Q: How does an antibody grip a helical surface where lysines and arginines lie among hydrophobic side chains, beside a loop with exposed backbone? That is the problem on DNA polymerase III subunit delta from Anaerococcus sp.

Target: DEIVTAEDVKDQLNEILNLNIFNLTDALSTKDGKRSIEVYETMRKSGEDLFMIYHMIIRQVRNLIGIKSLGSRGFNDSFMQKALGISPFELRKVKGFARNFSLEELFSLHDTLFDMEVRQKSGSFDMDLEIKILIGKIIK

Starting antibody Fv: VH: QVQLQESGPGLVKPSETLSLTCAVSGYSISSLYNWGWIRQPPGKGLEWIGSIEFRGGTVYNPSLKSRVTISVDTSKNQFSLKLSSVTAADTAVYYCAGGDFLEPGFGNWGQGTLVTVSS VL: QSVLTQPPSVSAAPGQKVTISCSGSSSDFDSFYVSWYQQLPGTAPKKLIYDDSKRPSGIPDRFSGSKSGTSATLGITGLQTGDEADYYCGTGDIGGGYVFGGGTKLEIK

Folding the sequences together gives this model.
């Protein structure tokens, strides 16, 4: 019998939380609208930090842009992993997702995300509403 | 099915500007990141001239850079080549080509068009 | 500016195997995948190999690629007369451009 420690429980909880955020970005990246909303609402009800969700979405958009740019120039996987700061596992996933987006679409999404960051400094900003609108734009 | 087709004059006088257009069909030009021009003098090998991405960023072969302009028109789904101050050494078959971001290198090629530089 | 060096020609008999080499710099080959192109007489080039060793759809498995150190190799087995063509390697370079090797003529004798 193994002794269950507080660290073992903490590690399992961190794994579950990581799965939730990747479930959202994966659903967005496959343009699965129903799944995207379901996962986002579950994360909202669980008290997830909306600014963390925002940052993971913009990170995904940046990775998608980076892979399409670096890949088209012929850089190999090792170079792209280092340049983007992502694991081999994440690189494989994002390469598959990149087929679902044009570069024009990705730059438009990045512009929207940047505009959201600028507007949140001006007061009257509802991050929950803005993320829902953004989800609608991504899955379109 | 992606198709690329070169068009432009087949005969250009020395010192003038060679001008070619590549029409892309079957895909949006923003679907592939890297669009290139490659030439091949008769009986010789392939020479990459330059490439352009859909937002207008270019990179050129250093040996041709001072004479080359590549441009893109996303509304027409086309990209173009201008090579100024041509000489007989610029006589070649000119190809346009596109690179898939996940299968790098040039996977989609036009049929090529011979451009002859002659008085 | 990067340079890719290939032998000018190779020859082999039908049914045999041939390899075509492509020499490049360690800096380019450490960072970039190598592609291979076949150009049949009178036609545009066709990509045979990407990512050093992968085949696009429709390319038979008797075409193979590998890369180690400063060398990339195209292998062709079960040679057919229709394989007589010019073969080019190609790769990106650090300057953001692209480079082709000088080409290798394959003769089937």
């Amino acid at each position: 019998d193994e002794i269950v420690t507080a660290e073992d429980v903490k590690d399992q909880l961190n794994e579950i939380l990581n799965l939730n955020i990747f479930n959202l970005t994966d659903a967005l990246s496959t343009k699965d609208g129903k799944r995207s909303i379901e996962v986002y609402e579950t994360m909202r009800k669980s008290g997830e930090d909306l600014f963390m969700i925002y940052h993971m979405i913009i990170r995904q958009v940046r990775n998608l842009i980076g892979i399409k740019s670096l890949g088209s120039r012929g850089f190999n996987d090792s170079f792209m992993q280092k340049a983007l700061g992502i694991s081999p596992f994440e690189l494989r996933k994002v390469k598959g997702f990149a087929r679902n987006f044009s570069l024009e679409e990705l730059f438009s999404l990045h512009d929207t995300l940047f505009d959201m960051e600028v507007r949140q400094k001006s007061g009257s900003f509802d991050m929950d509403l803005e993320i829902k609108i953004l989800i609608g734009k991504i899955i379109k | 099915q992606v198709q690329l087709q070169e068009s432009g004059p087949g005969l250009v006088k020395p010192s003038e500007t060679l001008s070619l257009t590549c029409a892309v069909s079957g895909y949006s030009i923003s679907s592939l990141y890297n669009w290139g021009w490659i030439r091949q003098p008769p009986g010789k090998g392939l020479e990459w001239i330059g490439s352009i991405e859909f937002r207008g960023g270019t990179v050129y072969n250093p040996s041709l850079k001072s004479r080359v302009t590549i441009s893109v028109d996303t509304s027409k789904n086309q990209f173009s080549l201008k090579l100024s101050s041509v000489t007989a050494a610029d006589t070649a078959v000119y190809y346009c080509a596109g690179g898939d971001f996940l299968e790098p290198g040039f996977g989609n090629w036009g049929q090529g068009t011979l451009v002859t530089v002659s008085s | 500016q990067s340079v890719l060096t290939q032998p000018p020609s190779v020859s082999a008999a039908p049914g045999q195997k041939v390899t075509i080499s492509c020499s490049g710099s360690s800096s380019d080959f450490d960072s970039f995948y190598v592609s291979w192109y076949q150009q049949l007489p009178g036609t545009a080039p066709k990509k045979l190999i990407y990512d050093d060793s992968k085949r696009p759809s429709g390319i038979p498995d008797r075409f193979s690629g590998s890369k180690s150190g400063t060398s990339a190799t195209l292998g062709i087995t079960g040679l057919q007369t229709g394989d007589e063509a010019d073969y080019y390697c190609g790769t990106g370079d650090i300057g953001g451009g692209y480079v082709f090797g000088g080409g290798t003529k394959l003769e089937i004798k």

A: The structures and binding effects here are all computed, with nothing measured. Numbering is sequential along each chain. Antibody residues are marked heavy or light; the others are the target's.

Q: Heavy F101 in CDR-H3 rests against I67, K68, S72, A98 and R99. Say whether heavy F101I raises binding.

A: It doesn't; it lowers predicted binding, and no reliable pose emerges. Isoleucine may be unable to cover what the ring covers. The starting design remains the incumbent, the best so far.

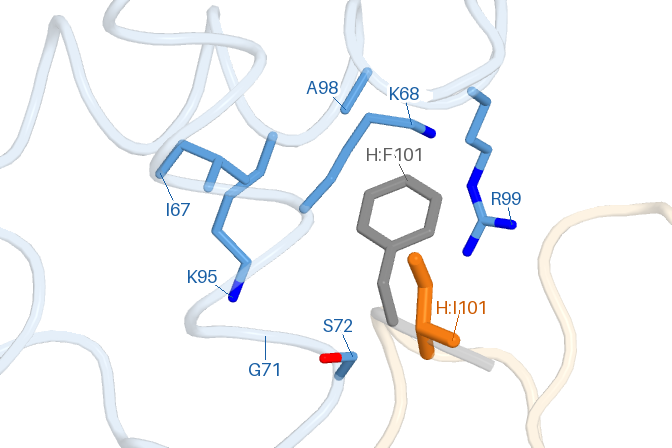
Heavy F101I near K68, A98 and R99, with the old side chain gray, the new orange and the target blue. Only one of the repeated predictions is pictured each time, with dashes for its possible hydrogen bonds; a bond that most other predictions lack is treated as absent in the text.

Q: Heavy Y33 touches K68, S69, S72 and L103, and the light D30 backbone hydrogen-bonds to N76. What does heavy Y33F + light D30G do to the strength of the complex?

A: Nothing notable is predicted, so the incumbent stays. Phenylalanine retains K68 and L103, and glycine keeps the N76 bond, which needs no side chain.

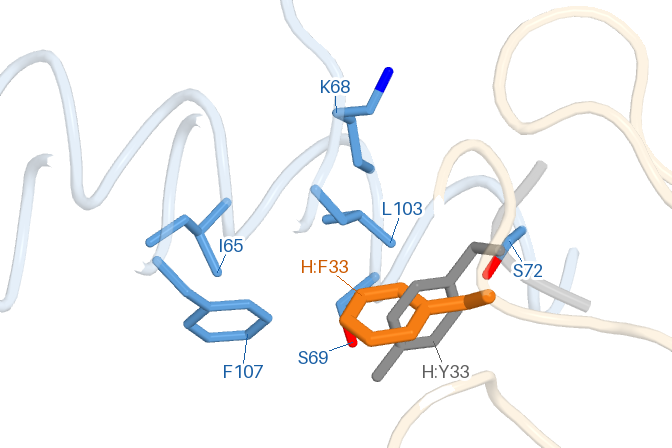
Heavy Y33F beside K68, S72 and L103.

Q: Light F32 in CDR-L1 lies against the loop at G74 and F75. Would light F32D be a gain or a loss for binding?

A: A large predicted loss, with no dependable pose. A carboxylate probably sheds water at too high a cost to replace that ring.

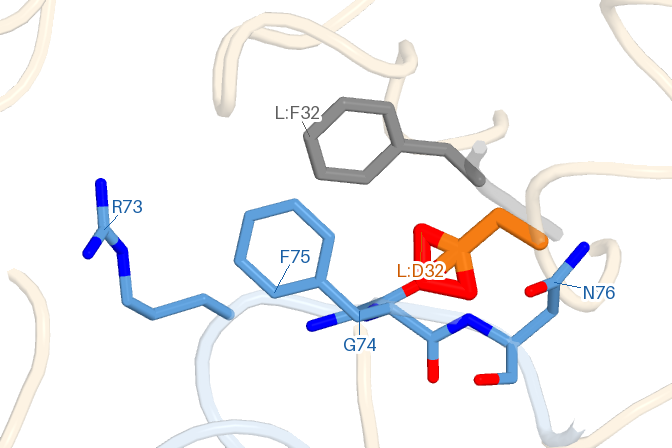
Light F32D beside G74 and F75.

Q: Light G96 in CDR-L3 only grazes R73. Say whether light G96Y raises binding.

A: It doesn't; modelled binding is flat. The tyrosine finds no lasting contact and is not kept.

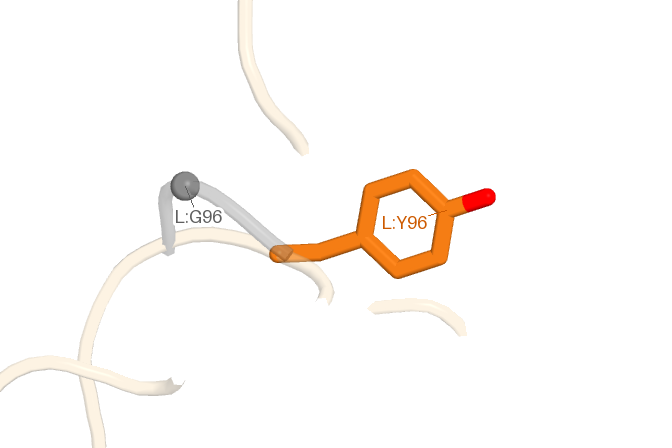
Light G96Y, with the old binder laid onto the new pose.

Q: Heavy Y33 in CDR-H1 still meets K68, S69, S72 and L103. What does heavy Y33D do to the complex?

A: Strengthens it in the prediction, making a new incumbent. Aspartate touches K68 and S72 and forms a salt bridge with K68. That pairing plausibly outweighs the lost packing, including that of heavy P104 on G74.

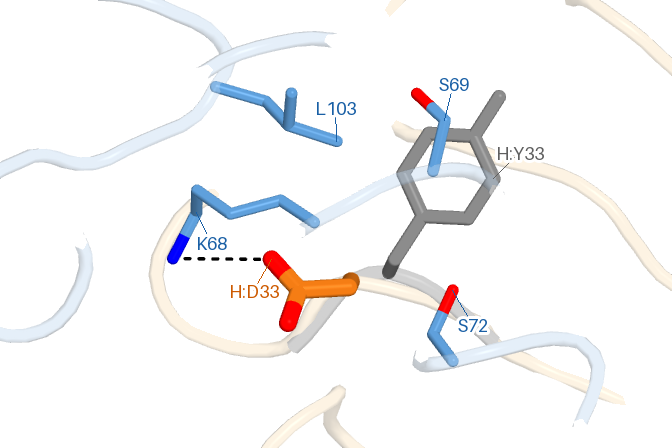
Heavy Y33D beside K68 and S72.

Q: Light I94 brushes F75 and F79. Would light I94L be a gain or a loss?

A: Neither one, as computed. Its isomer makes the same faint contacts, and the incumbent stands.

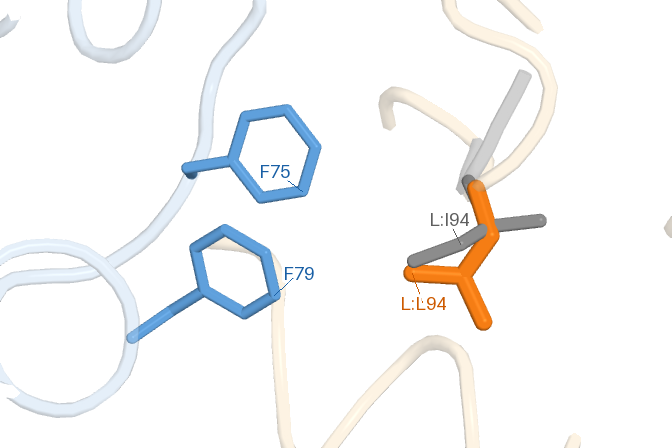
Light I94L near F75 and F79.

Q: In CDR-H3, heavy G99 has no stable contact and heavy P104 skims G71 and G74. Say whether heavy G99Q + heavy P104R raises binding.

A: It does in the model, and both carry forward. Glutamine hydrogen-bonds to the S72 backbone. Arginine bonds to the F75 backbone and pairs with D77, despite positive K95 nearby. Salt bridges form from heavy E53 to R73 and heavy D100 to R99, while heavy D33 loses K68. The added polar contacts probably help, but neither mutation can be credited alone.

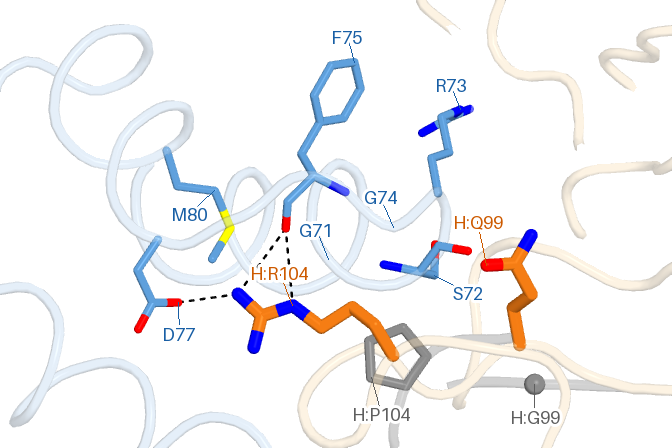
Heavy G99Q + heavy P104R near S72, F75 and D77.

Q: Light Y33 bonds to the G74 and D77 backbones and leans on N76; light I94 just reaches F75. What does light Y33R + light I94T do to the complex?

A: Greatly weakens it by prediction, leaving the pose uncertain. Losing the ring against the loop is a possible cause.

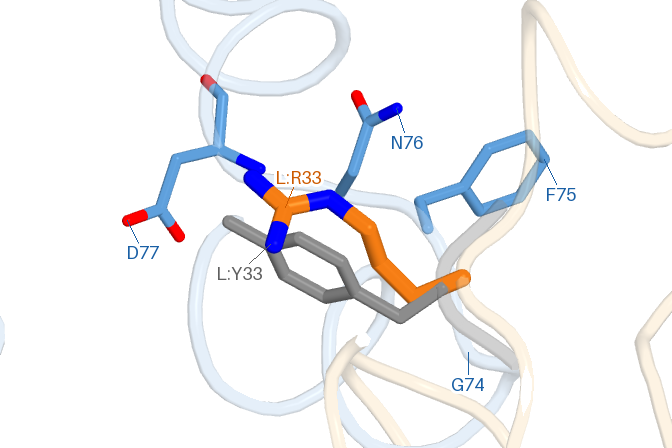
Light Y33R near G74, N76 and D77, laid onto the earlier design's pose.

Q: Light F32 and light Y33 together cover G74 through D77. Would light F32V + light Y33H be a gain or a loss?

A: A large computed loss. There is no trustworthy pose to inspect, but smaller side chains may cover the loop poorly.

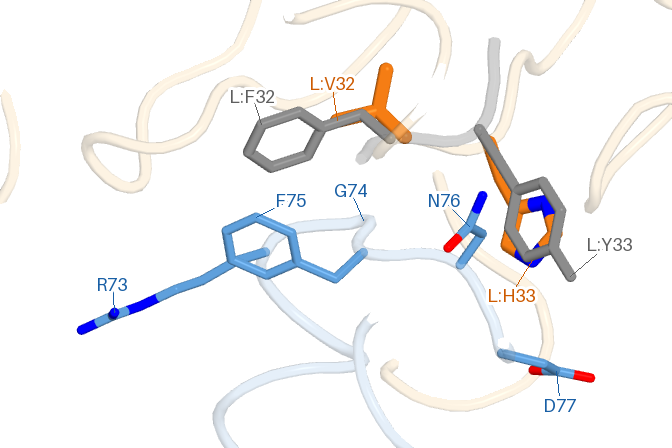
Light F32V + light Y33H beside G74 through D77.

Q: Heavy F54 in CDR-H2 contacts L103, E104 and F107, and heavy Q99 holds S72. Say whether heavy F54N + heavy Q99T raises binding.

A: It doesn't; expected binding is level, and the incumbent stays. Threonine preserves the S72 bond, while asparagine touches only L103. The contacts don't explain why the lost packing costs so little.

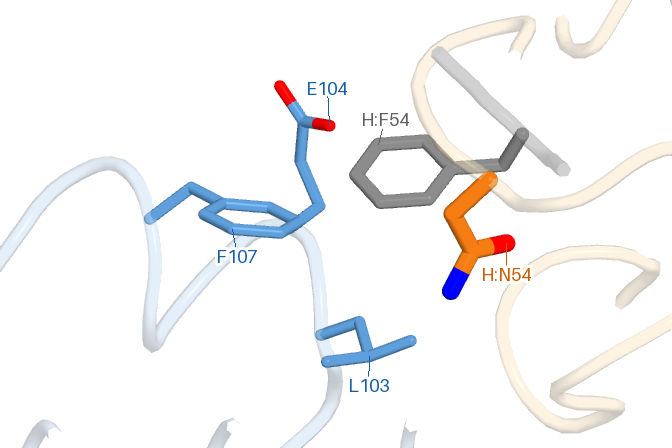
Heavy F54N near L103, E104 and F107.

Q: Heavy F101 now spans K68, G71, S72, A98 and R99, and light D30 still bonds to N76. What does heavy F101S + light D30N do to the complex?

A: Weakens it, as modelled. The N76 bond survives, but serine falls short of A98 and R99, and salt bridges to R73 and R99 disappear. The missing ring seems the likelier cause.

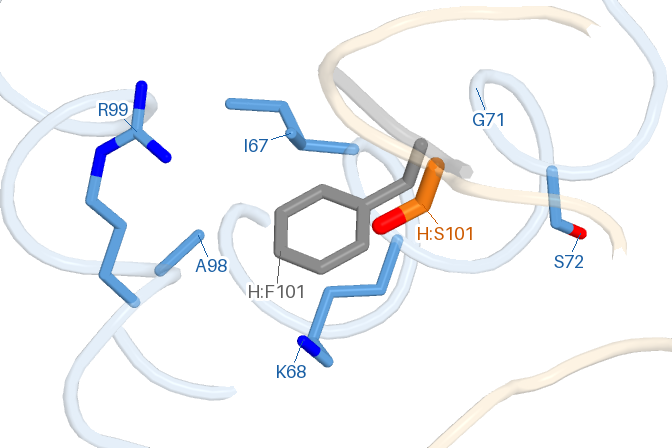
Heavy F101S near K68, A98 and R99.

Q: Heavy F101 fills that same patch, while heavy R104 engages G74, F75 and D77. Would heavy F101Y + heavy R104L be a gain or a loss?

A: A large loss is predicted. Tyrosine adds hydrogen bonds to the K95 and R99 backbones, but leucine gives up F75 and D77, and the R73 and R99 bridges go. Lost charge pairing may be responsible, or the cost of burying a hydroxyl.

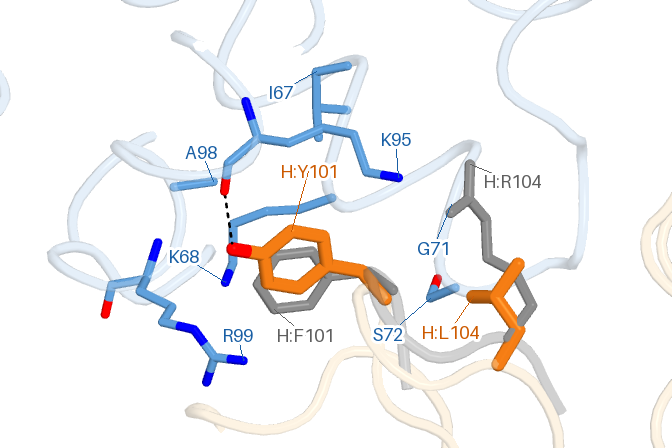
Heavy F101Y + heavy R104L, with K68, K95 and R99.

Q: Light S31 holds N76 through its backbone, and heavy F101 sits between K68 and R99. Say whether heavy F101M + light S31D raises binding.

A: It doesn't; computed binding falls sharply. Methionine touches the same residues as the ring, and aspartate keeps N76 and adds F79. Heavy E53 loses its R73 bridge, but the contacts hardly explain so large a drop.

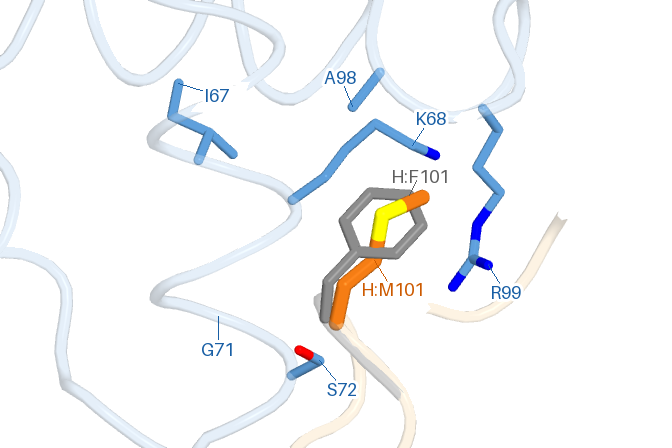
Heavy F101M near K68, A98 and R99.

Q: Heavy N34 in CDR-H1 touches S72. What does heavy N34L do to the complex?

A: Strengthens it, by prediction, and the mutation joins the incumbent. Leucine reaches both S72 and R73, and the heavy Q99 backbone gains a bond to S72. A nonpolar side chain may suit the hydrocarbon stem of R73.

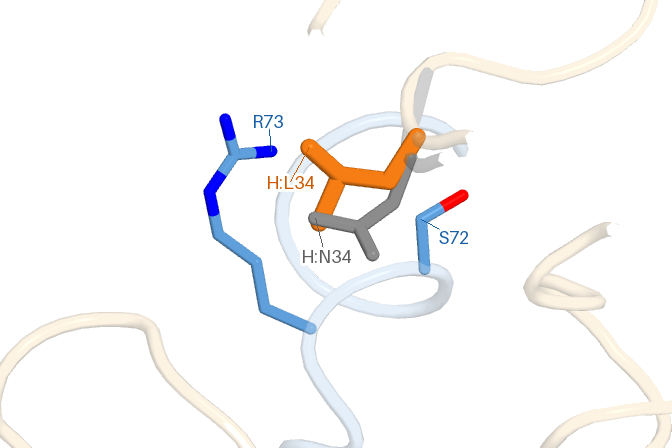
Heavy N34L beside S72 and R73.

Q: With heavy L34 on S72 and R73, and light Y33 on G74, N76 and D77, would heavy L34F + light Y33K be a gain or a loss?

A: A large modelled loss, without a credible pose. Phenylalanine might crowd its site, or lysine might replace tyrosine poorly; this step cannot separate them.

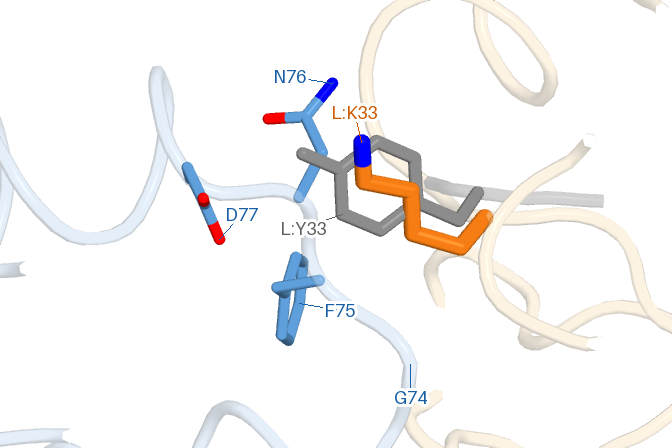
Light Y33K near G74, N76 and D77.

Q: Heavy F101 reaches from K68 to A98 and R99, and heavy L102 lies along K95 and R99. Say whether heavy F101S + heavy L102E raises binding.

A: It doesn't; predicted binding is much lower. Glutamate pairs with R99 but leaves K95, and serine touches only K68 and S72. A salt bridge apparently cannot repay that much nonpolar packing.

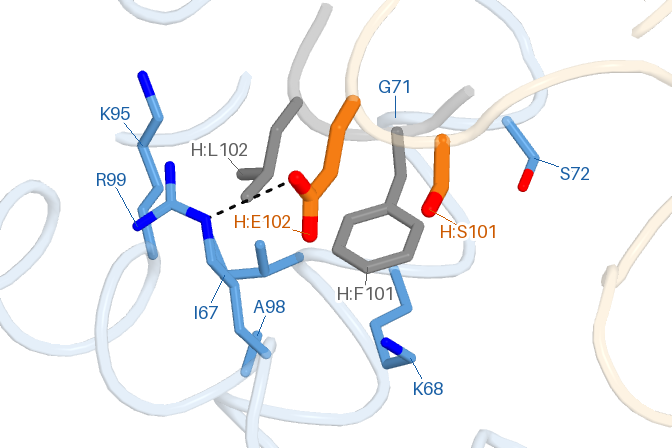
Heavy F101S + heavy L102E near K68, K95 and R99.

Q: Heavy L32 scarcely meets L103, and heavy Q99 hydrogen-bonds to S72. What does heavy L32G + heavy Q99R do to the complex?

A: Strengthens it in the model, so both are kept. Arginine lies against S72 and R73 and bonds to their backbones. Glycine makes only faint contacts, but heavy S30 and heavy S31 gain backbone bonds to E104 and L103 respectively, while heavy D33 loses contacts, including a bridge to R73. Glycine may let CDR-H1 settle differently, though neither mutation is tested alone.

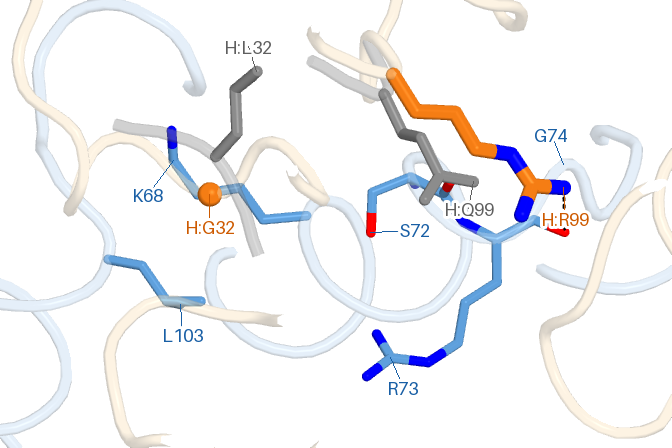
Heavy L32G + heavy Q99R near S72, R73 and L103.

Q: Which design is best overall?

A: This incumbent, predicted to bind far better than the start, with a confidently modelled interface. Its mutations are all in the heavy chain: L32G + Y33D + N34L + G99R + P104R.

Final design: VH: QVQLQESGPGLVKPSETLSLTCAVSGYSISSGDLWGWIRQPPGKGLEWIGSIEFRGGTVYNPSLKSRVTISVDTSKNQFSLKLSSVTAADTAVYYCAGRDFLERGFGNWGQGTLVTVSS VL: QSVLTQPPSVSAAPGQKVTISCSGSSSDFDSFYVSWYQQLPGTAPKKLIYDDSKRPSGIPDRFSGSKSGTSATLGITGLQTGDEADYYCGTGDIGGGYVFGGGTKLEIK

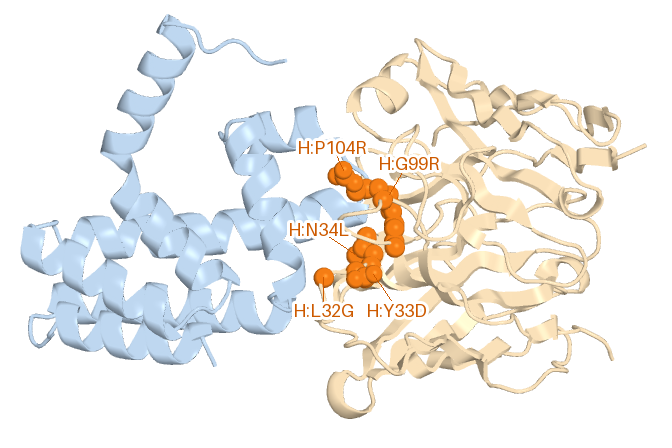
The whole final complex, with the target pale blue, the binder pale orange and the changed side chains as orange spheres.

Q: What does this target want from a binder?

A: The predictions favor phenylalanine at heavy 101 against the helices, and aromatic rings at light 32 and light 33 along G74 to D77, although light Y33 is only ever changed in pairs. They favor leucine at heavy 34 and, from paired steps, glycine at heavy 32, leucine at heavy 102, and arginines at heavy 99 and heavy 104 to reach exposed backbone and D77. Aspartate at heavy 33 helps when introduced, though its K68 bridge does not persist.

They argue against giving up those rings or adding acids merely because the site is rich in positive charge. Its lysines and arginines offer surfaces to pack against as well as charges to pair with.